# Tuning an antibody against a molybdopterin synthase subunit

The starting design is an antibody Fv that, as modelled, lays its heavy-chain loops over a hydrophobic patch and its polar rim. Its target is the molybdopterin synthase sulfur carrier subunit from Neptunomonas. All structures and changes in binding here are computed, not measured.

Target sequence: MIQLVFFASVREQLGRSEYQVAHCGGITVDELLTLVAQELGENAANLFADANLLVAINQEMAARTDKVNDSDEVAVFPPVTGG

Starting design: VH: QVQLVQSGAEVKKPGESLKISCKGSGYTSTVPFQGWVRQKPGKGLEWVGIIIIEFGDPRYSPSFQGLVTFSADKSSSTAYLQWSSLQASDTAIYYCARNAGKKRVKGLAVWGQGTTVTVSS VL: QSVLTQPPSASGTPGQRVTISCSGGSSNIGINRVNWYQQLPATAPKLLIYNNDQRPSGVSDRFSGSKSGTSASLAISGLQSVDEADYFCAARGGSPGGILFGGGTKLTVL

Modelled complex:
Amino acid sequence: MIQLVFFASVREQLGRSEYQVAHCGGITVDELLTLVAQELGENAANLFADANLLVAINQEMAARTDKVNDSDEVAVFPPVTGG
Amino acid sequence: QVQLVQSGAEVKKPGESLKISCKGSGYTSTVPFQGWVRQKPGKGLEWVGIIIIEFGDPRYSPSFQGLVTFSADKSSSTAYLQWSSLQASDTAIYYCARNAGKKRVKGLAVWGQGTTVTVSS
Amino acid sequence: QSVLTQPPSASGTPGQRVTISCSGGSSNIGINRVNWYQQLPATAPKLLIYNNDQRPSGVSDRFSGSKSGTSASLAISGLQSVDEADYFCAARGGSPGGILFGGGTKLTVL
């Protein structure tokens, strides 16, 4: 199982704070988000298409090309608007 | 070295407001996940929730929803825990804690020293 | 009552091996990794074991963890008086990004 957690405007736009995926890992964050969008529908697909979304694996900031392992938590955040 | 330094002990009466702080230092430029843990006298650890300092976005444990408010100041790397009206049952030590922020270490590797809050008449 | 169940106490003599159990369910330990925290008297907790069986830098190899199904175990070999502390298991659950703690086990070194 892989746990997704959605923060800030990502949570608000999806209408949910979390999602569990029945997957044993060995895929990238980007591949994981594609699988999630197939299950959650077009709004999720459009939101996850933004390459500027920030992601974390186990509370450590990550790239969408990083691998996700079984039992990982993947957090998704909106882009930082700059400081 | 990442460090968390919490504000000093507080003695309050029921009904008073309170805001305690947890200041982080030594960060390596990540988006900090700042957790809060309560420990009542002689009891175990209770998860209060987390805040994402960069976005000011809190997540509360269900048993704390509506009882506390988290906030953050990203310019000072400080998280806050606050009550609008303290009760005697809020008497506890409140820890802030976070992930180490390096490699895939899962869990609360960095802890503040704790802030003791005593609420009594 | 804690969702993660630990014995309230454990004891051993110096040099012995002690184990502390942590029992949960399919929605927490069954699908998530288990951590252990050590709390020495009058101090903040310390991460002792993460990812079921990994030790952070600076933690003695006398400490080991394991997980099987919906249960986890902390083992302390070569018991020393400085190991006298409270030990808490933890797993993700309860809320998004949240942690469930066990009720804690007070270890006494006789």

H: and L: mark the binder's heavy and light chains, and unprefixed residues belong to the target. Numbering is sequential along each chain, not by an antibody scheme.

H:F33, H:I52 and H:F55 cover the patch around F7 and F77, beside a salt bridge from H:D57 to R11. CDR-H3 meets the loop carrying N58 and Q59, while the light chain reaches S71 and E73.

## Round 1

What does H:K102T do in CDR-H3, where the lysine only grazes E60?

Prediction: It ranks about the same and is not kept. The threonine makes a backbone hydrogen bond to E60, and the lysine's charge seems to have contributed little.

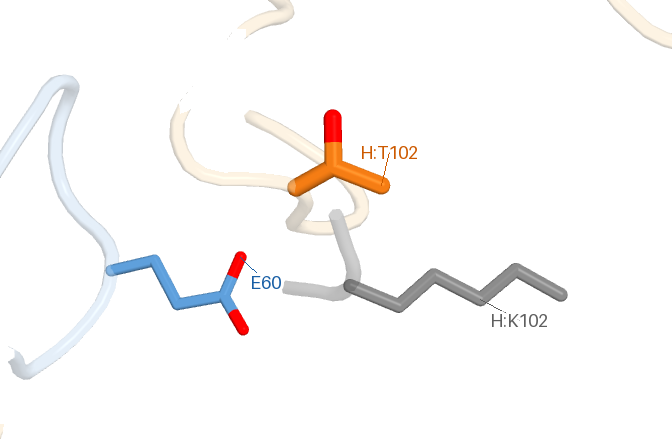
H:K102T near E60, with the old binder laid onto the new pose, the old side chain gray, the new one orange and target residues blue. Each close-up shows one of several predicted models, with close polar atoms joined by dashes; only those that persist from model to model count as bonds in the text.

## Round 2

H:I52 rests against F7 and F77, while L:G94 has no lasting target contact. How do H:I52V and L:G94S fare together?

Prediction: The pair ranks better and becomes the current lead. Valine still touches both rings, serine brushes E18, and H:F33 loses A56. These contacts do not explain the gain or show which mutation supplies it.

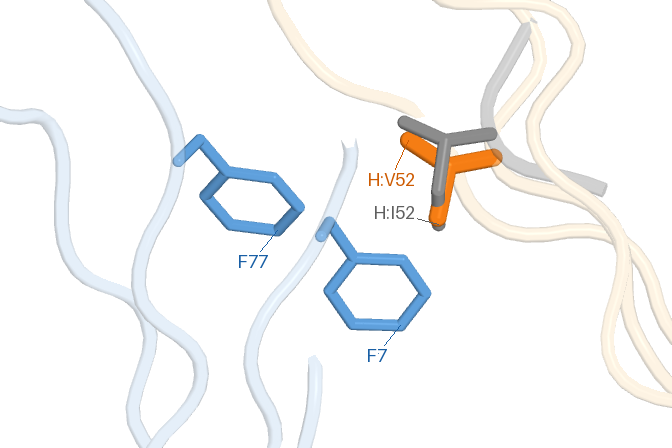
H:I52V beside F7 and F77.

## Round 3

L:G97 in CDR-L3 makes no consistent contact with the target. What happens with L:G97L?

Prediction: The design ranks better, and the leucine is carried forward. It lies against V5, F7 and E73, with a backbone hydrogen bond to E73. Covering more hydrophobic strand surface probably outweighs losses elsewhere, including the H:R104 salt bridge to D72.

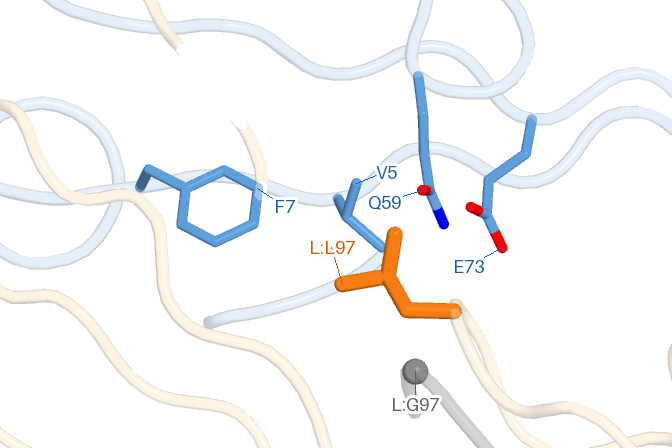
L:G97L with V5, F7, Q59 and E73.

## Round 4

H:S29 in CDR-H1 skims M61. Does H:S29R make a difference?

Prediction: The ranking is essentially unchanged, so serine stays. Arginine leans on M61, but ordering such a flexible side chain may cost as much as the contact earns.

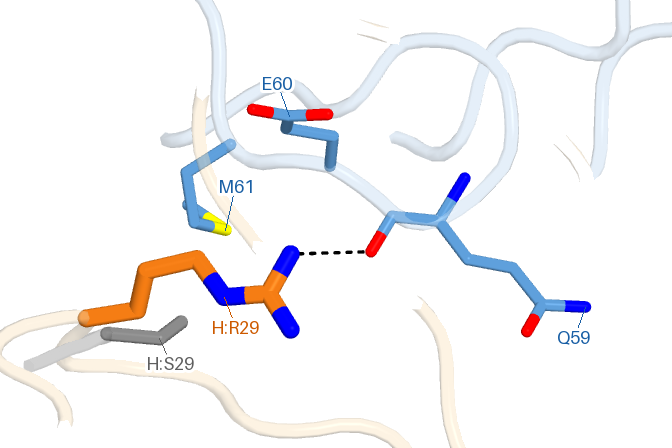
H:S29R near Q59, E60 and M61.

## Round 5

H:E54 sits against V80, and L:R33 now only brushes N69. What follows from H:E54Q with L:R33H?

Prediction: This version ranks better and takes over as the current lead. Glutamine keeps the V80 contact, while histidine has no stable partner. A neutral amide may suit nonpolar V80 better than a charge does, although either mutation could be responsible.

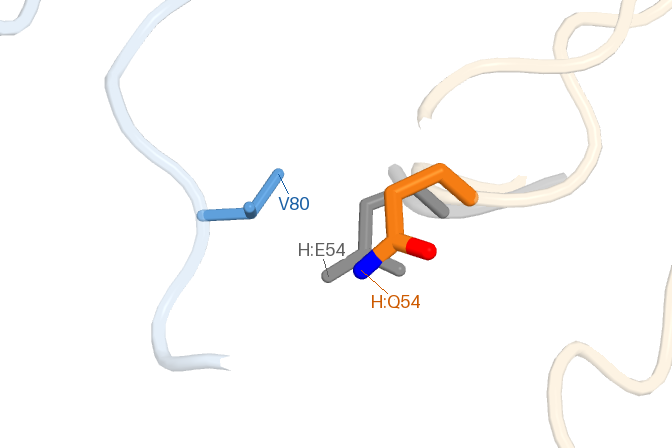
H:E54Q beside V80.

## Round 6

H:R59 touches F7 and hydrogen-bonds to the F6 backbone, close to the similarly charged R11. H:N99 bonds to N58 and Q59. H:K103 touches I57 and A62, bonds to N58 and pairs with D66, while H:R104 grazes N58 and N69. How does the design respond to H:R59K, H:N99L, H:K103L and H:R104L?

Prediction: It ranks far worse and is dropped. No reliable binding pose emerges, so the new contacts are unknown. Leucine side chains cannot make hydrogen bonds or salt bridges, a plausible but unisolated cause.

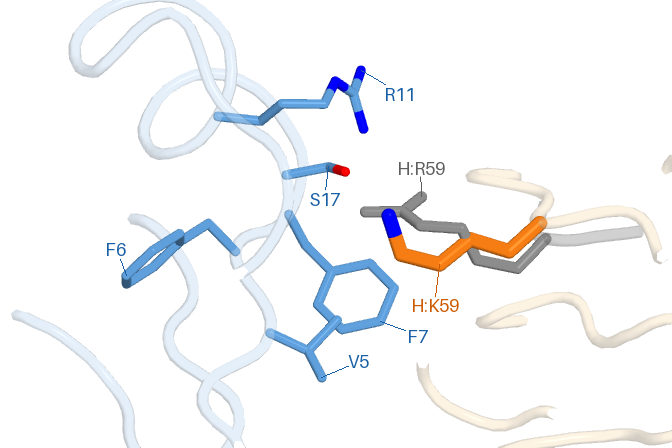
H:R59K with V5, F6, F7, R11 and S17.

## Round 7

H:K106 touches N58, bonds to the S71 backbone and forms a salt bridge with D72. L:I31 bonds to S71 through its own backbone. Where do H:K106P and L:I31R leave the design?

Prediction: It ranks about level, and the current lead stands. Proline gives up the lysine's contacts, while arginine preserves the backbone bond. Either the D72 bridge is dispensable here or something offsets its loss.

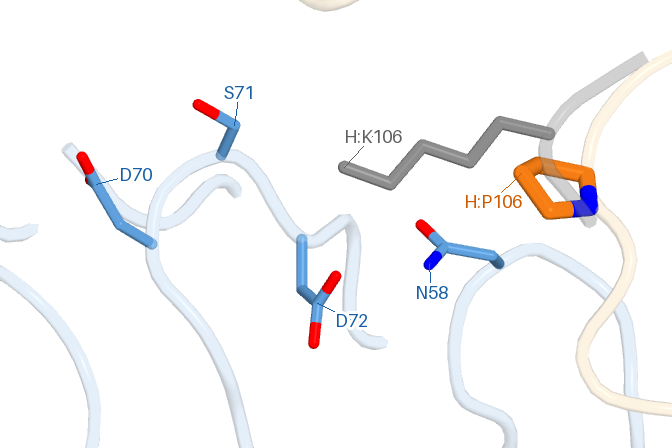
H:K106P near N58, D70, S71 and D72.

## Round 8

H:V31 nestles against M61 and F77, while H:K103 spans I57, N58, A62 and D66. What comes of H:V31W plus H:K103E?

Prediction: The combination ranks worse and is set aside. Tryptophan reaches L54, M61 and V80 but leaves F77, and H:Q54 loses V80. Glutamate merely grazes E60. Reversing the charge near acidic E60 and D66 probably hurts, though the bulky ring may share the blame.

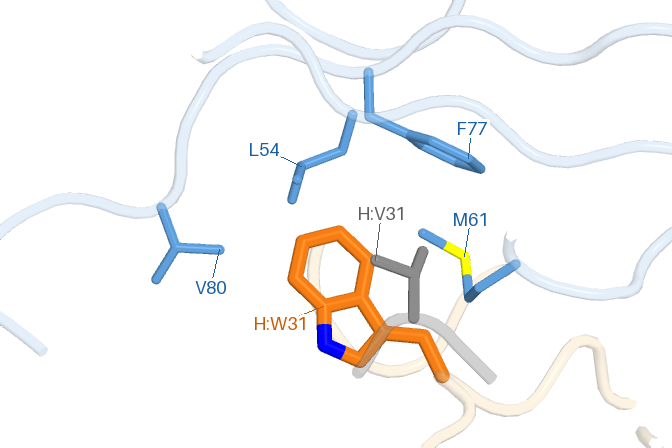
H:V31W among L54, M61, F77 and V80.

## Round 9

H:K106 holds N58, S71 and D72, and L:L97 covers V5, F7 and E73. What is the effect of H:K106N with L:L97W?

Prediction: A worse ranking leaves the current lead in place. Asparagine trades the salt bridge for hydrogen bonds to N58 and E73. Tryptophan extends to Q59 and A75 but loses the backbone bond to E73. Since round 7 tolerated losing the lysine, a poorly seated ring is the likelier cause, though this is not isolated.

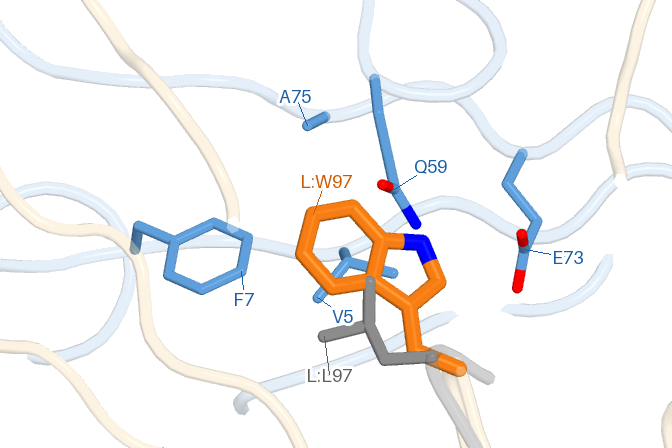
L:L97W with V5, F7, Q59, E73 and A75.

## Round 10

H:T30 lightly touches M61 and V80, H:K102 grazes E60, and neither H:L108 nor L:G98 has a regular target partner. How do H:T30P, H:K102T, H:L108P and L:G98T perform?

Prediction: Together they rank better, and all four enter the current lead. H:P30 settles against M61, H:T102 still grazes E60, and the other two stay out of contact. L:R92 gains a hydrogen bond to N58 and closer contact with E73. The prolines and the loss of glycine may steady the loops, but only H:K102T has been tried alone, to no clear effect.

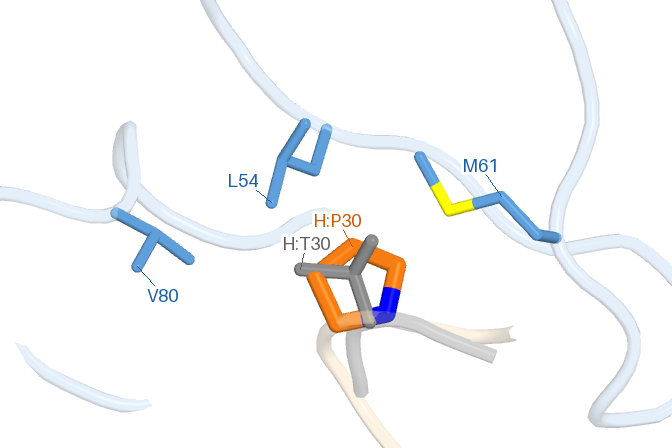
H:T30P near L54, M61 and V80.

## Round 11

H:N99 now bonds to E60 and the N58 backbone while touching Q59. L:L97 lies over V5 and F7. What results from H:N99Y and L:L97A?

Prediction: They rank far worse, and neither is retained. Tyrosine touches Q59 without the asparagine's hydrogen bonds. Alanine keeps the backbone bond to E73 but uncovers V5 and F7. Both losses probably count.

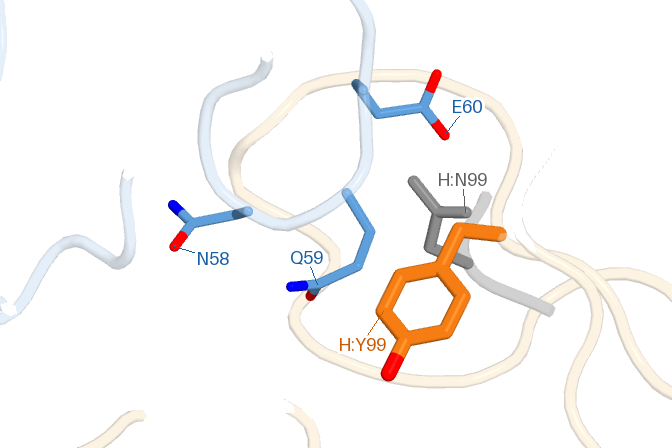
H:N99Y beside N58, Q59 and E60.

## Round 12

H:V52 in CDR-H2 meets F7 and F77. What does H:V52W do on its own?

Prediction: It ranks far worse, so valine remains. Tryptophan touches both rings and adds P78, yet the extra contact does not help. A site that accommodates isoleucine and valine probably cannot take this bulk without strain.

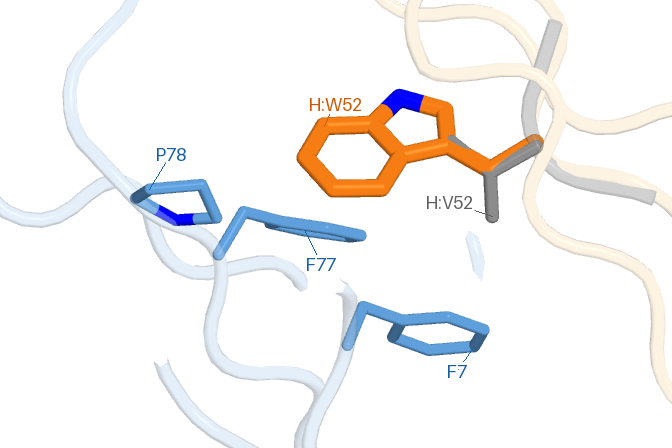
H:V52W with F7, F77 and P78.

## Round 13

H:G101 makes a backbone hydrogen bond to E60, and H:K106 contacts N58 and D72. How does H:G101D fare alongside H:K106P?

Prediction: The pair ranks worse and is discarded. Aspartate loses the bond, proline has no lasting contact, and H:K103 lets go of M61 and A62. The proline was tolerated in a different setting in round 7, so suspicion falls on replacing flexible glycine with an acid beside E60.

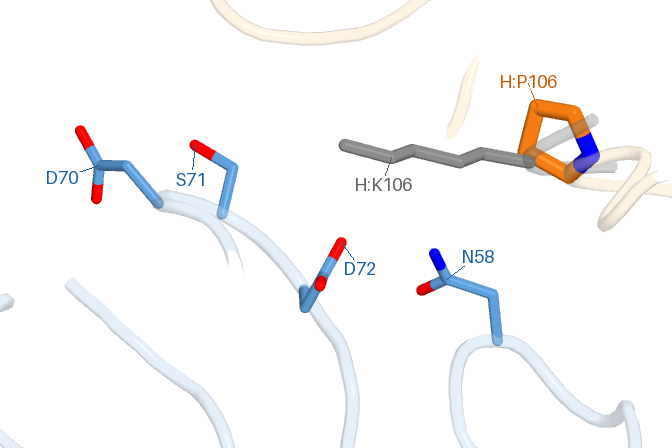
H:K106P with N58, D70, S71 and D72.

## Round 14

H:F33 lies against F7, Q59 and F77. H:D57 touches F7, bonds to the A8 backbone and pairs with R11. What happens with H:F33S and H:D57W?

Prediction: The design ranks far worse, has no dependable pose and is not kept. Removing a central aromatic ring and a salt bridge together probably undermines the interface, though their shares cannot be separated.

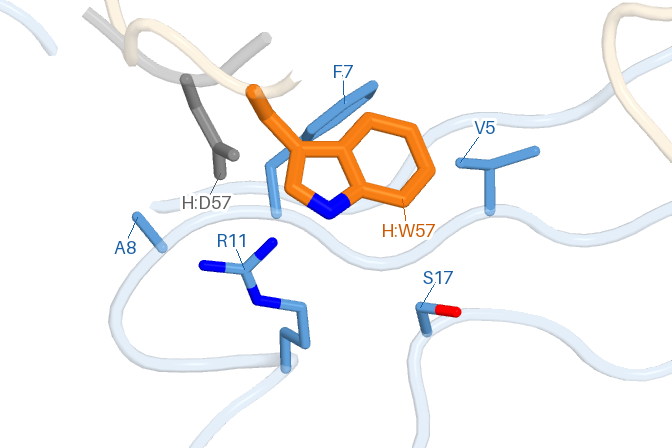
H:D57W with V5, F7, A8, R11 and S17.

## Round 15

H:F55 covers A8, F77 and P78, and H:R59 contacts F6 and F7. H:N99 bonds to N58 and E60, while H:K103 runs along the stretch from I57 to A62. What do H:F55M, H:R59Y, H:N99K and H:K103Y bring?

Prediction: The set ranks far worse, and the current lead holds. H:M55 keeps the same partners, H:Y59 keeps F6 and F7 while adding V5 and S17, and H:K99 forms a salt bridge with E60. However, H:Y103 only skims E60, and H:G101 loses its bond. A loosened CDR-H3 may outweigh the new contacts, but no single mutation can be blamed.

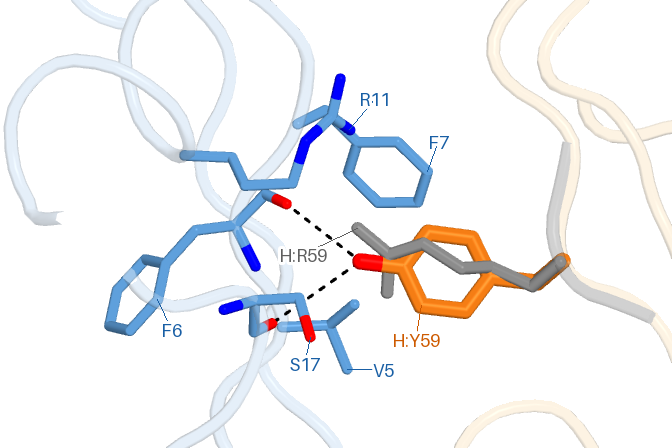
H:R59Y with V5, F6, F7, R11 and S17.

## What this target wants from a binder

The best design overall comes from round 10. It ranks far better than the start and has a confidently predicted interface. It carries H:T30P, H:I52V, H:E54Q, H:K102T, H:L108P, L:R33H, L:G94S, L:G97L and L:G98T.

Final design: VH: QVQLVQSGAEVKKPGESLKISCKGSGYTSPVPFQGWVRQKPGKGLEWVGIIVIQFGDPRYSPSFQGLVTFSADKSSSTAYLQWSSLQASDTAIYYCARNAGTKRVKGPAVWGQGTTVTVSS VL: QSVLTQPPSASGTPGQRVTISCSGGSSNIGINHVNWYQQLPATAPKLLIYNNDQRPSGVSDRFSGSKSGTSASLAISGLQSVDEADYFCAARGSSPLTILFGGGTKLTVL

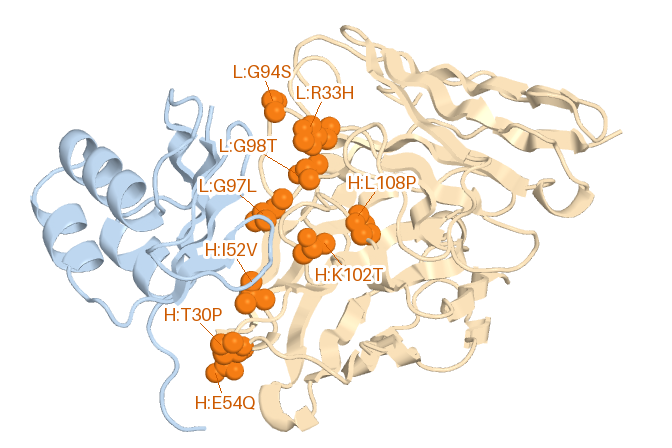
The whole final complex, with the target pale blue, the binder pale orange and side chains that differ from the start as orange spheres.

The predictions favor well-fitted hydrophobic cover over V5, F7 and F77: aromatic H:F33 and H:F55, compact H:V31 and H:V52, and medium-sized L:L97. The leucine is the only gain traced to a single mutation.

Around that core, they favor keeping the polar partners: acidic H:D57 for R11, H:R59 for the F6 backbone, and basic L:R92 for E73. Along the N58 to A62 loop, small polar H:N99, flexible H:G101 and long, basic H:K103 appear important, although each is only changed alongside other mutations. H:29 and H:102 tolerate the substitutions tried.

The clearest thing to avoid is bulk at H:52. With less certainty, the predictions also disfavor tryptophan at H:31 or L:97, acids near E60, and hydrophobic replacements for the hydrogen-bonding residues of CDR-H3. Touching more of the target does not by itself improve predicted binding.